# A minibinder against the helix and loop surface of ArsR

The binder covered a patch of helices and loops on ArsR, the transcriptional regulator of arsenic resistance from Pseudomonadota. A glycine-leucine-alanine loop led into a largely polar helix, with a lysine, a histidine and an arginine from earlier in the chain alongside. Nothing was measured in a lab: the structures were predicted, and each effect was judged by a computed interface score.

Target sequence: MVQQLENPEDAQLAALAKALGHPARLRILRLLAQTPGCIGGDIVGAVGLAQSTVSEHLRILKDAGVIAGQIDPPRVCYSLSPGALVPLAALIGVLEAAPTGDACCTPPTATEG

Starting binder, 73 residues: SRAEALQMVRDLEVLLPEAEAGDDDDWDIGLKVALDFFEMTRGSRDEYPPEIARAKEIFAKLQALKAAADANQ

Computed backbone of the complex, before any changes:
Amino acid sequence: MVQQLENPEDAQLAALAKALGHPARLRILRLLAQTPGCIGGDIVGAVGLAQSTVSEHLRILKDAGVIAGQIDPPRVCYSLSPGALVPLAALIGVLEAAPTGDACCTPPTATEG
Amino acid sequence: SRAEALQMVRDLEVLLPEAEAGDDDDWDIGLKVALDFFEMTRGSRDEYPPEIARAKEIFAKLQALKAAADANQ
């Protein structure tokens, strides 16, 4: 079977990677991993950014499907979306297991021992 | 609050060089944060003269970066 050189999942992986591609968003995600269901005000207090800045980062994470917001009036509670990052983790696993040898494009050898 | 307003400008200071490196998320975040700052400080501009001036400067730079990117299409 021909390998998936133009894999549609690459667009999904790129969107997930882009959502993680900011230090503030990584700090938010680490907090939610430790404290599921954290309310927005607690996130702002823990991250050390302005509420408006945190709200924009939360929107980016939510739009990418990495976190979910649940209305608990008058507040919104945030948590990690189950399984959202599994495809990215799988790619990372493949990359970490890949050969990193010194040889660059070693030619095939017809016969060896 | 005053602490919140000061933090917004500090956030803009960090966002500006990131936006200059070409990340379009930082343009949008910075523009939104600056507009929120202007709304928050509208009734108390005498309390934030240097912060308002700096936020206006950053806002203009972010708008210019976005406009330049669009013109290169």

The binder's helix 1 ran past target Gly48 to Thr53 and reached target His22. Its helix 2 lay along target Ser52 to Ile60 and formed salt bridges with target Lys18 and Arg25. Every substitution below was made in the binder, and each design was built on and compared with the baseline, the best design up to that point.

## Helix 2 and the start of helix 1

The first design combined Ile29 to Asn with Lys32 to Gly in helix 2, and predicted binding was greatly reduced. Ile29 had rested against target Glu56 and Ile60, and Lys32 against Glu56. The variant could not be placed reliably. Lost hydrophobic contact and a helix loosened by glycine were both plausible causes, but could not be separated.

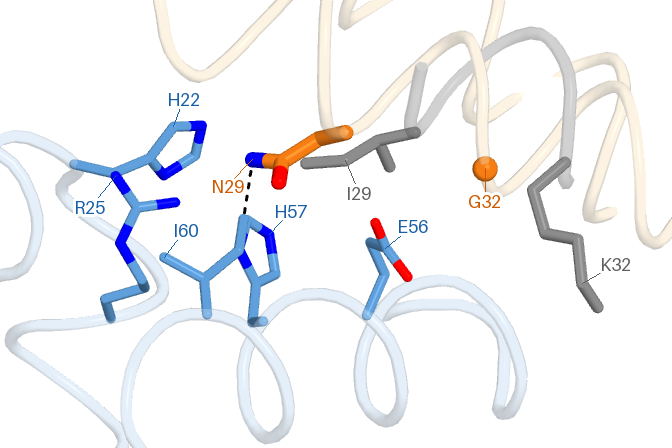
Ile29 to Asn and Lys32 to Gly near target Glu56, His57 and Ile60, with old side chains gray, new ones orange and target residues blue. Here and below, any dashes link polar atoms that lie close in one sampled model; only those that persist from model to model count as bonds in the text.

With Glu4 to Val, early in helix 1, the modelled interaction got weaker. Glu4 had touched target Ala50 and Gln51 and hydrogen bonded to the Gln51 backbone. Valine's side chain cannot make that bond, which may explain the loss, although there was no dependable pose to check.

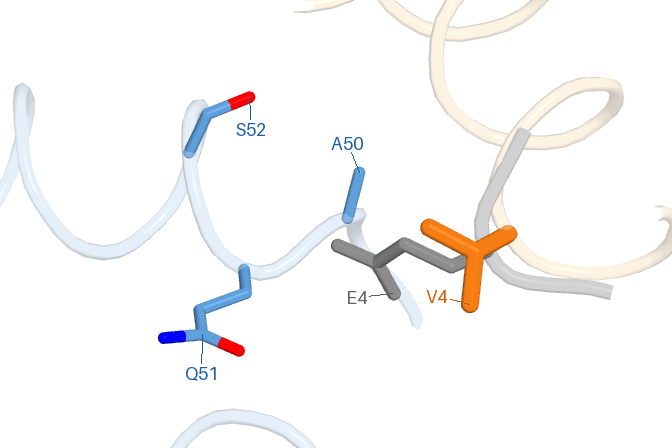
Glu4 to Val beside target Ala50, Gln51 and Ser52.

A design pairing Gln7 to Met in helix 1 with Val33 to Ile in helix 2 came out behind in the prediction. Met7 still lay against target Leu49 and Ala50 but lacked glutamine's hydrogen bond to the target Gly48 backbone, which bonded to binder Arg10 instead. Ile33, like valine, touched target Ser52 and Thr53. These modest changes did not reveal which substitution was responsible.

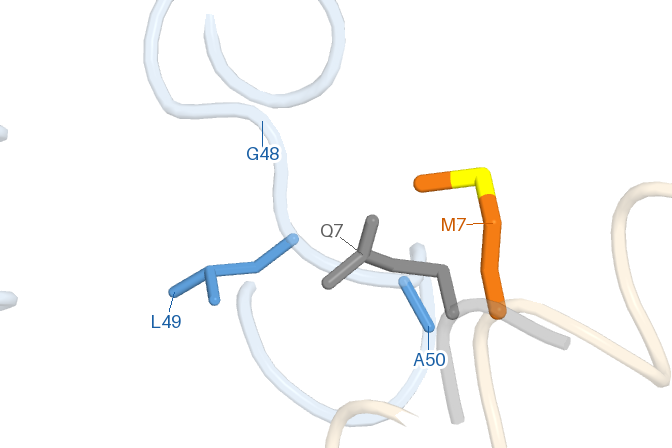
Gln7 to Met beside target Gly48, Leu49 and Ala50.

Ile29 to Met with Lys32 to Leu, both in helix 2, was far inferior by the score. The original pair had covered target Glu56 and Ile60, whereas the new pair gave no trustworthy arrangement. Hydrophobic character alone was apparently insufficient. Isoleucine's branched shape, lysine's charge near Glu56, or both may have mattered.

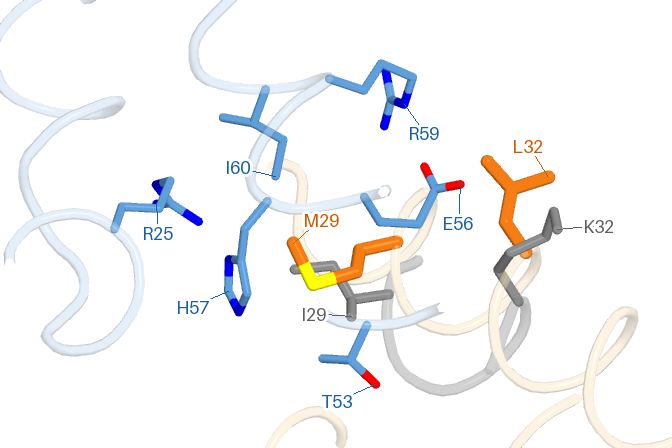
Ile29 to Met and Lys32 to Leu near target Thr53, Glu56, His57 and Ile60.

## The periphery of the site

Asp26 to Ser together with Glu39 to Gln, both in helix 2, greatly improved predicted binding. Position 26 only grazed target His22 before and after, and position 39 had no lasting target contact. Elsewhere, binder Glu18 gained packing against His22, and binder Ile29 against target His57. Removing two negative charges from an acidic helix may have helped it settle, though neither substitution could be credited alone. Both were carried forward in the new baseline.

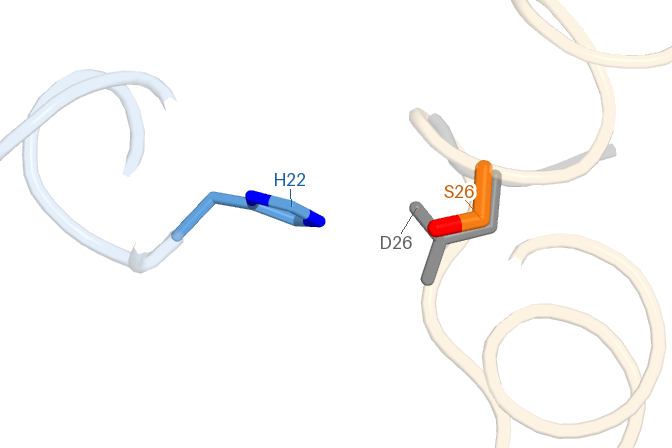
Asp26 to Ser beside target His22.

Pro50 to Lys, in the binder's helix 3, left predicted binding essentially unchanged. Neither side chain engaged the target consistently, and the proline was retained.

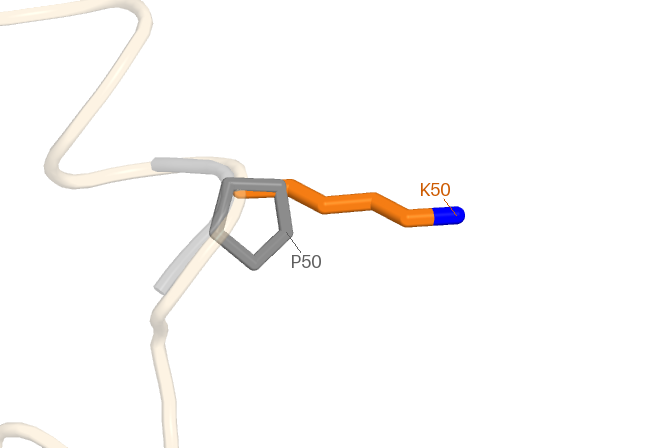
Pro50 to Lys, with no target residue near enough to draw.

## Around the target's Ala50 loop, and the far end of helix 2

Asp11 to Asn, in the middle of helix 1, made the modelled interaction much weaker. Asp11 had nestled against target Leu49 and Thr53, hydrogen bonding to both Thr53 and the Ala50 backbone. With asparagine the binder's placement was uncertain. Because the two side chains are almost the same size, the loss suggested a need for the charged carboxylate and its two accepting oxygens.

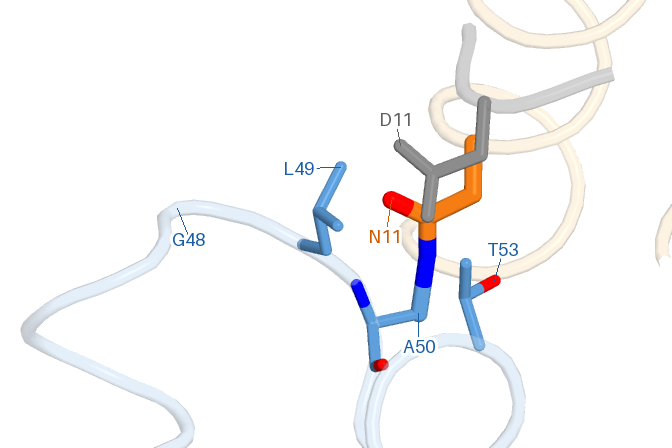
Asp11 to Asn among target Gly48, Leu49, Ala50 and Thr53.

Arg42 to Lys, late in helix 2, came out about level in the prediction and was not adopted. It preserved the positive charge at a position where neither residue had a regular partner on the target.

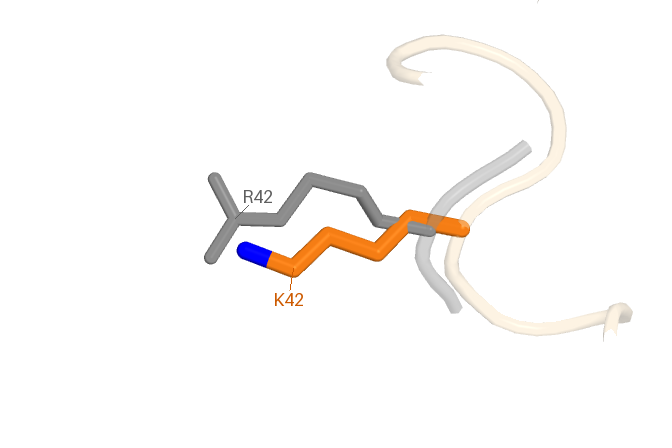
Arg42 to Lys, with no target residue within drawing range.

When Asp11 was changed to Glu, predicted binding was sharply reduced. No reliable pose emerged to show whether the bonds to target Ala50 and Thr53 survived. Glutamate keeps the charge but adds a methylene group, so, taken with the asparagine design, this implied that reach mattered as well as chemistry.

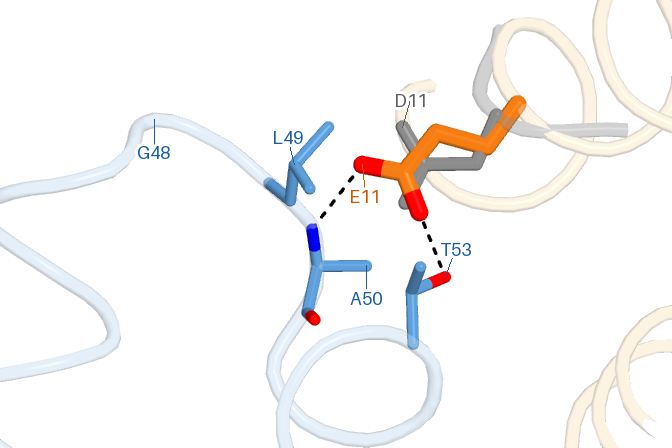
Asp11 to Glu among target Gly48, Leu49, Ala50 and Thr53.

Gln7 to Arg in helix 1 was roughly equivalent by the score. In this baseline Gln7 touched target Leu49 and Ala50, without its earlier bond to Gly48. Arginine kept only the Ala50 contact, while binder Arg10 gained a hydrogen bond to the target Gly48 backbone, perhaps offsetting the loss. Gln7 stayed.

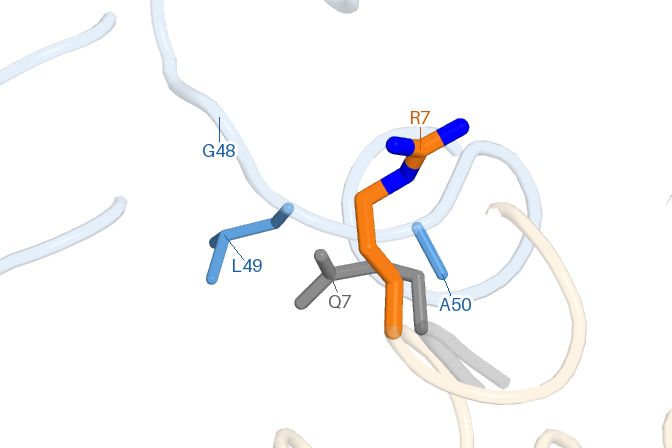
Gln7 to Arg beside target Gly48, Leu49 and Ala50.

## Helix 2 and the target's Ser52 to Ile60 face

The design with Asp25 to Tyr and Ile29 to Ser fell far behind in the prediction. Asp25 had formed a salt bridge with target Arg25 and touched Ile60, while Ile29 had spanned target Glu56, His57 and Ile60. The variant had no well-defined position on the target. Tyrosine removed a charge and serine removed nonpolar bulk, and either could have been costly.

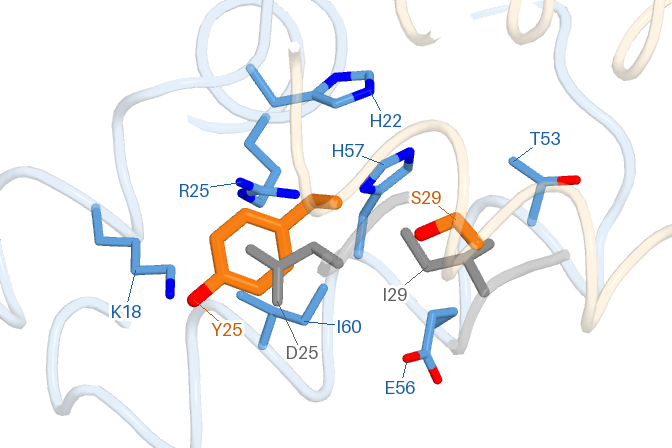
Asp25 to Tyr and Ile29 to Ser near target Lys18, Arg25, Glu56, His57 and Ile60.

Asp25 to Pro combined with Asp36 to Pro was expected to hurt binding severely. Asp25 had engaged target Arg25 and Ile60, and Asp36 had touched and hydrogen bonded to target Ser52. Proline offers neither a carboxylate nor a backbone amide hydrogen, so the pair probably removed polar contacts and may have distorted helix 2. The modelled complex was too uncertain to confirm this.

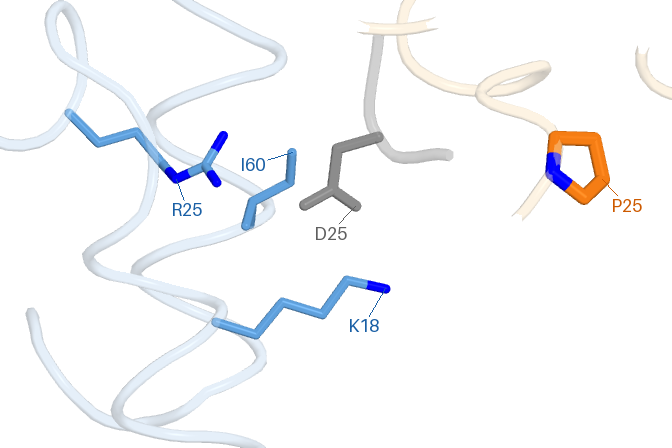
Asp25 to Pro, laid onto the earlier design's pose, near target Lys18, Arg25 and Ile60.

With Trp27 to Arg, early in helix 2, the modelled interaction got stronger, and this design became the baseline. Neither residue held a persistent contact with the target. Two salt bridges disappeared, binder Asp24 with target Lys18 and binder Asp25 with target Arg25, and Asp25 now paired with Lys18. The contacts did not explain the gain. One possibility was that arginine stabilized the acidic stretch of the binder around it.

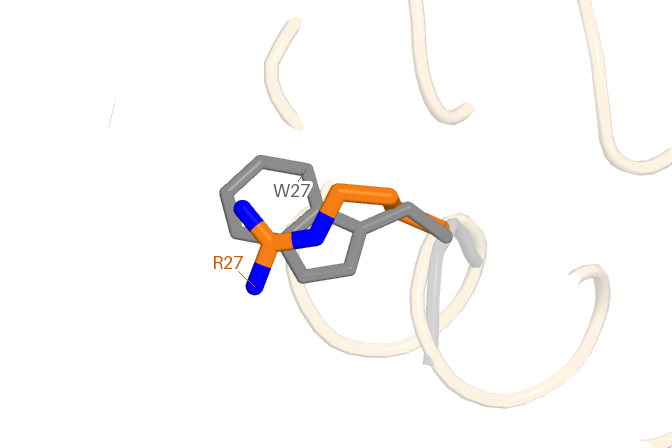
Trp27 to Arg, with no target residue close enough to show.

Ile29 to Gln, made on that new baseline, greatly reduced predicted binding. Isoleucine had fitted against target Glu56, His57 and Ile60, while the glutamine variant found no convincing fit. Unlike the earlier paired substitutions, this one isolated position 29, and it suggested that a compact nonpolar side chain suited the spot better than a flexible amide.

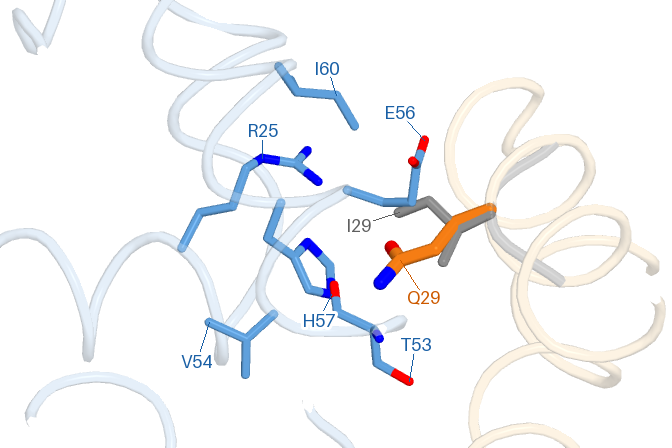
Ile29 to Gln, laid onto the earlier design's pose, near target Glu56, His57 and Ile60.

## Helix 1 and the flanks of the interface

Predicted binding was about the same after Pro17 to Val, late in helix 1. Neither residue made sustained contact with the target, so any change in the helix apparently mattered little. Pro17 was kept.

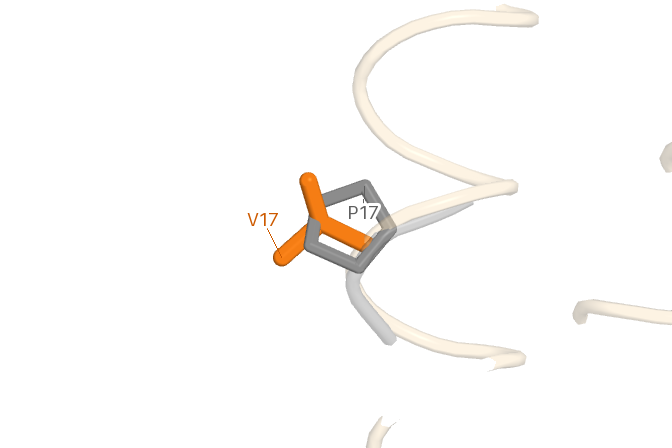
Pro17 to Val, with no target residue near enough to draw.

Arg42 to Lys was tried again, now with Arg27 present, and was again comparable by the score. This helix 2 position still lacked a stable target contact with either residue, and arginine remained.

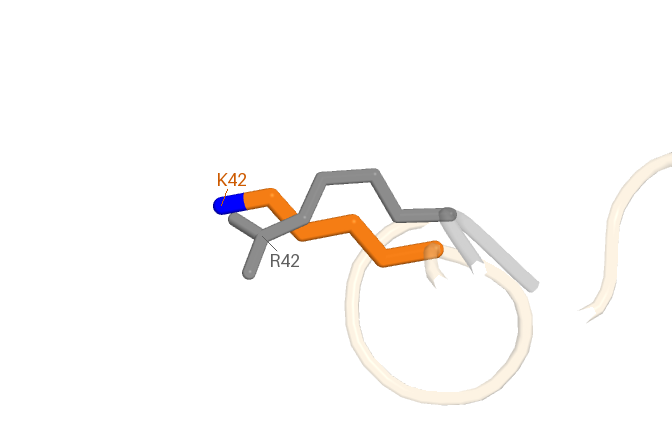
Arg42 to Lys, with no target residue close enough to appear.

Asp11 to Thr in helix 1 came out far behind in the prediction. Threonine touched target Leu49, Ala50 and Thr53 and kept the bond to the Ala50 backbone, but lost aspartate's bond to Thr53. Binder Glu4 and Met8 also lost contact with target Ala50, and Glu4 lost its bond to the target Gln51 backbone. Helix 2 gained salt bridges from Asp25 to target Arg25 and from Lys32 to target Glu56, plus a hydrogen bond from Ser26 to target His22. These did not compensate, which suggested that aspartate's paired bonds helped seat the start of helix 1.

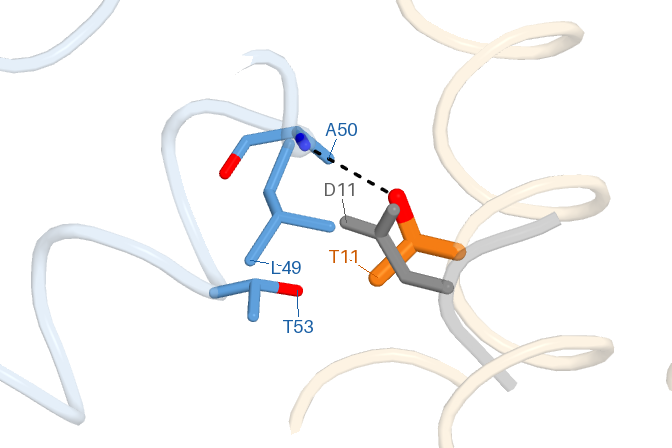
Asp11 to Thr beside target Leu49, Ala50 and Thr53.

Glu18 to Arg, late in helix 1, was inferior by the score. Glutamate had both touched and hydrogen bonded to target His22. Arginine lay against target His22 and Pro23 and bonded to the Gly21 backbone instead. Binder Ser26 picked up a bond to His22, and binder Asp25 switched its salt bridge from target Lys18 to Arg25. An acidic side chain probably suited this basic region better than a positive one.

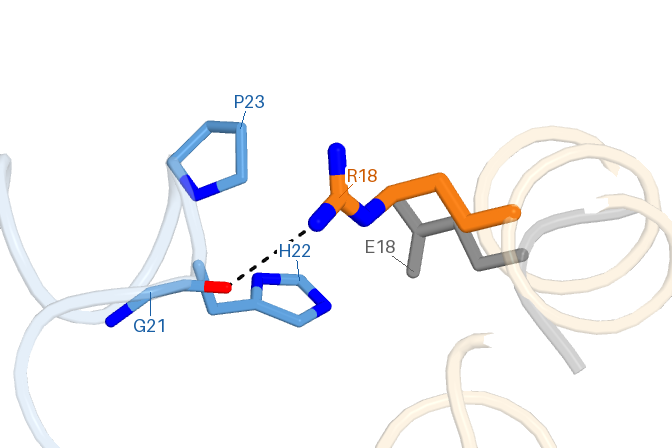
Glu18 to Arg beside target Gly21, His22 and Pro23.

## The whole interface

The best design overall carried Asp26 to Ser, Trp27 to Arg and Glu39 to Gln. It came out far ahead of the start in the prediction, with a confidently modelled interface.

Final sequence: SRAEALQMVRDLEVLLPEAEAGDDDSRDIGLKVALDFFQMTRGSRDEYPPEIARAKEIFAKLQALKAAADANQ

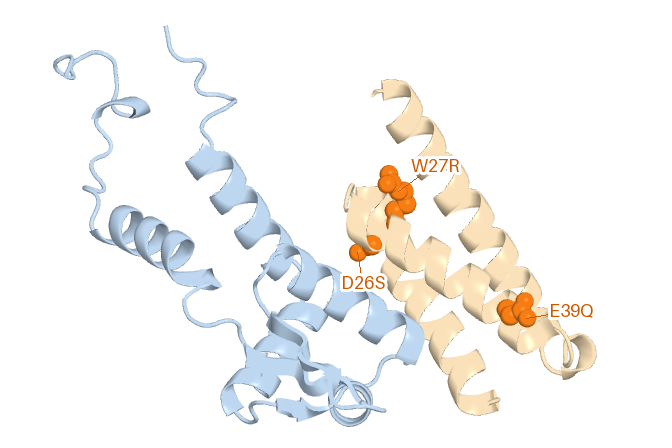
The final complex, with the target pale blue, the binder pale orange and the side chains that differ from the start as orange spheres.

On binder helix 1, the predictions strongly favored aspartate at position 11, bonded to target Thr53 and the Ala50 backbone; asparagine, glutamate and threonine all fell far short. They also favored Glu4 over valine beside the target Gln51 backbone, and Glu18 over arginine beside target His22. Binder Gln7 and Met8 covered the target's Ala50 loop, with arginine tolerated at position 7.

On helix 2, they favored the branched, nonpolar Ile29 against target Glu56, His57 and Ile60. Around it, binder Asp25 paired with target Lys18, Lys32 lay along target Glu56, Val33 covered target Ser52 and Thr53, and Asp36 bonded to Ser52. Those four were changed only in pairs of substitutions, so their individual importance remained uncertain.

The predicted gains came from helix 2 positions with little or no direct contact and made the binder less negative, although added positive charge at positions 7, 18 and 50 did not help. Overall, the predictions favored preserving Asp11, Ile29 and the acidic hydrogen-bonding residues while varying the positions around them, and avoiding polar replacements for Ile29 and, more tentatively, glycine or proline on the contact face of helix 2.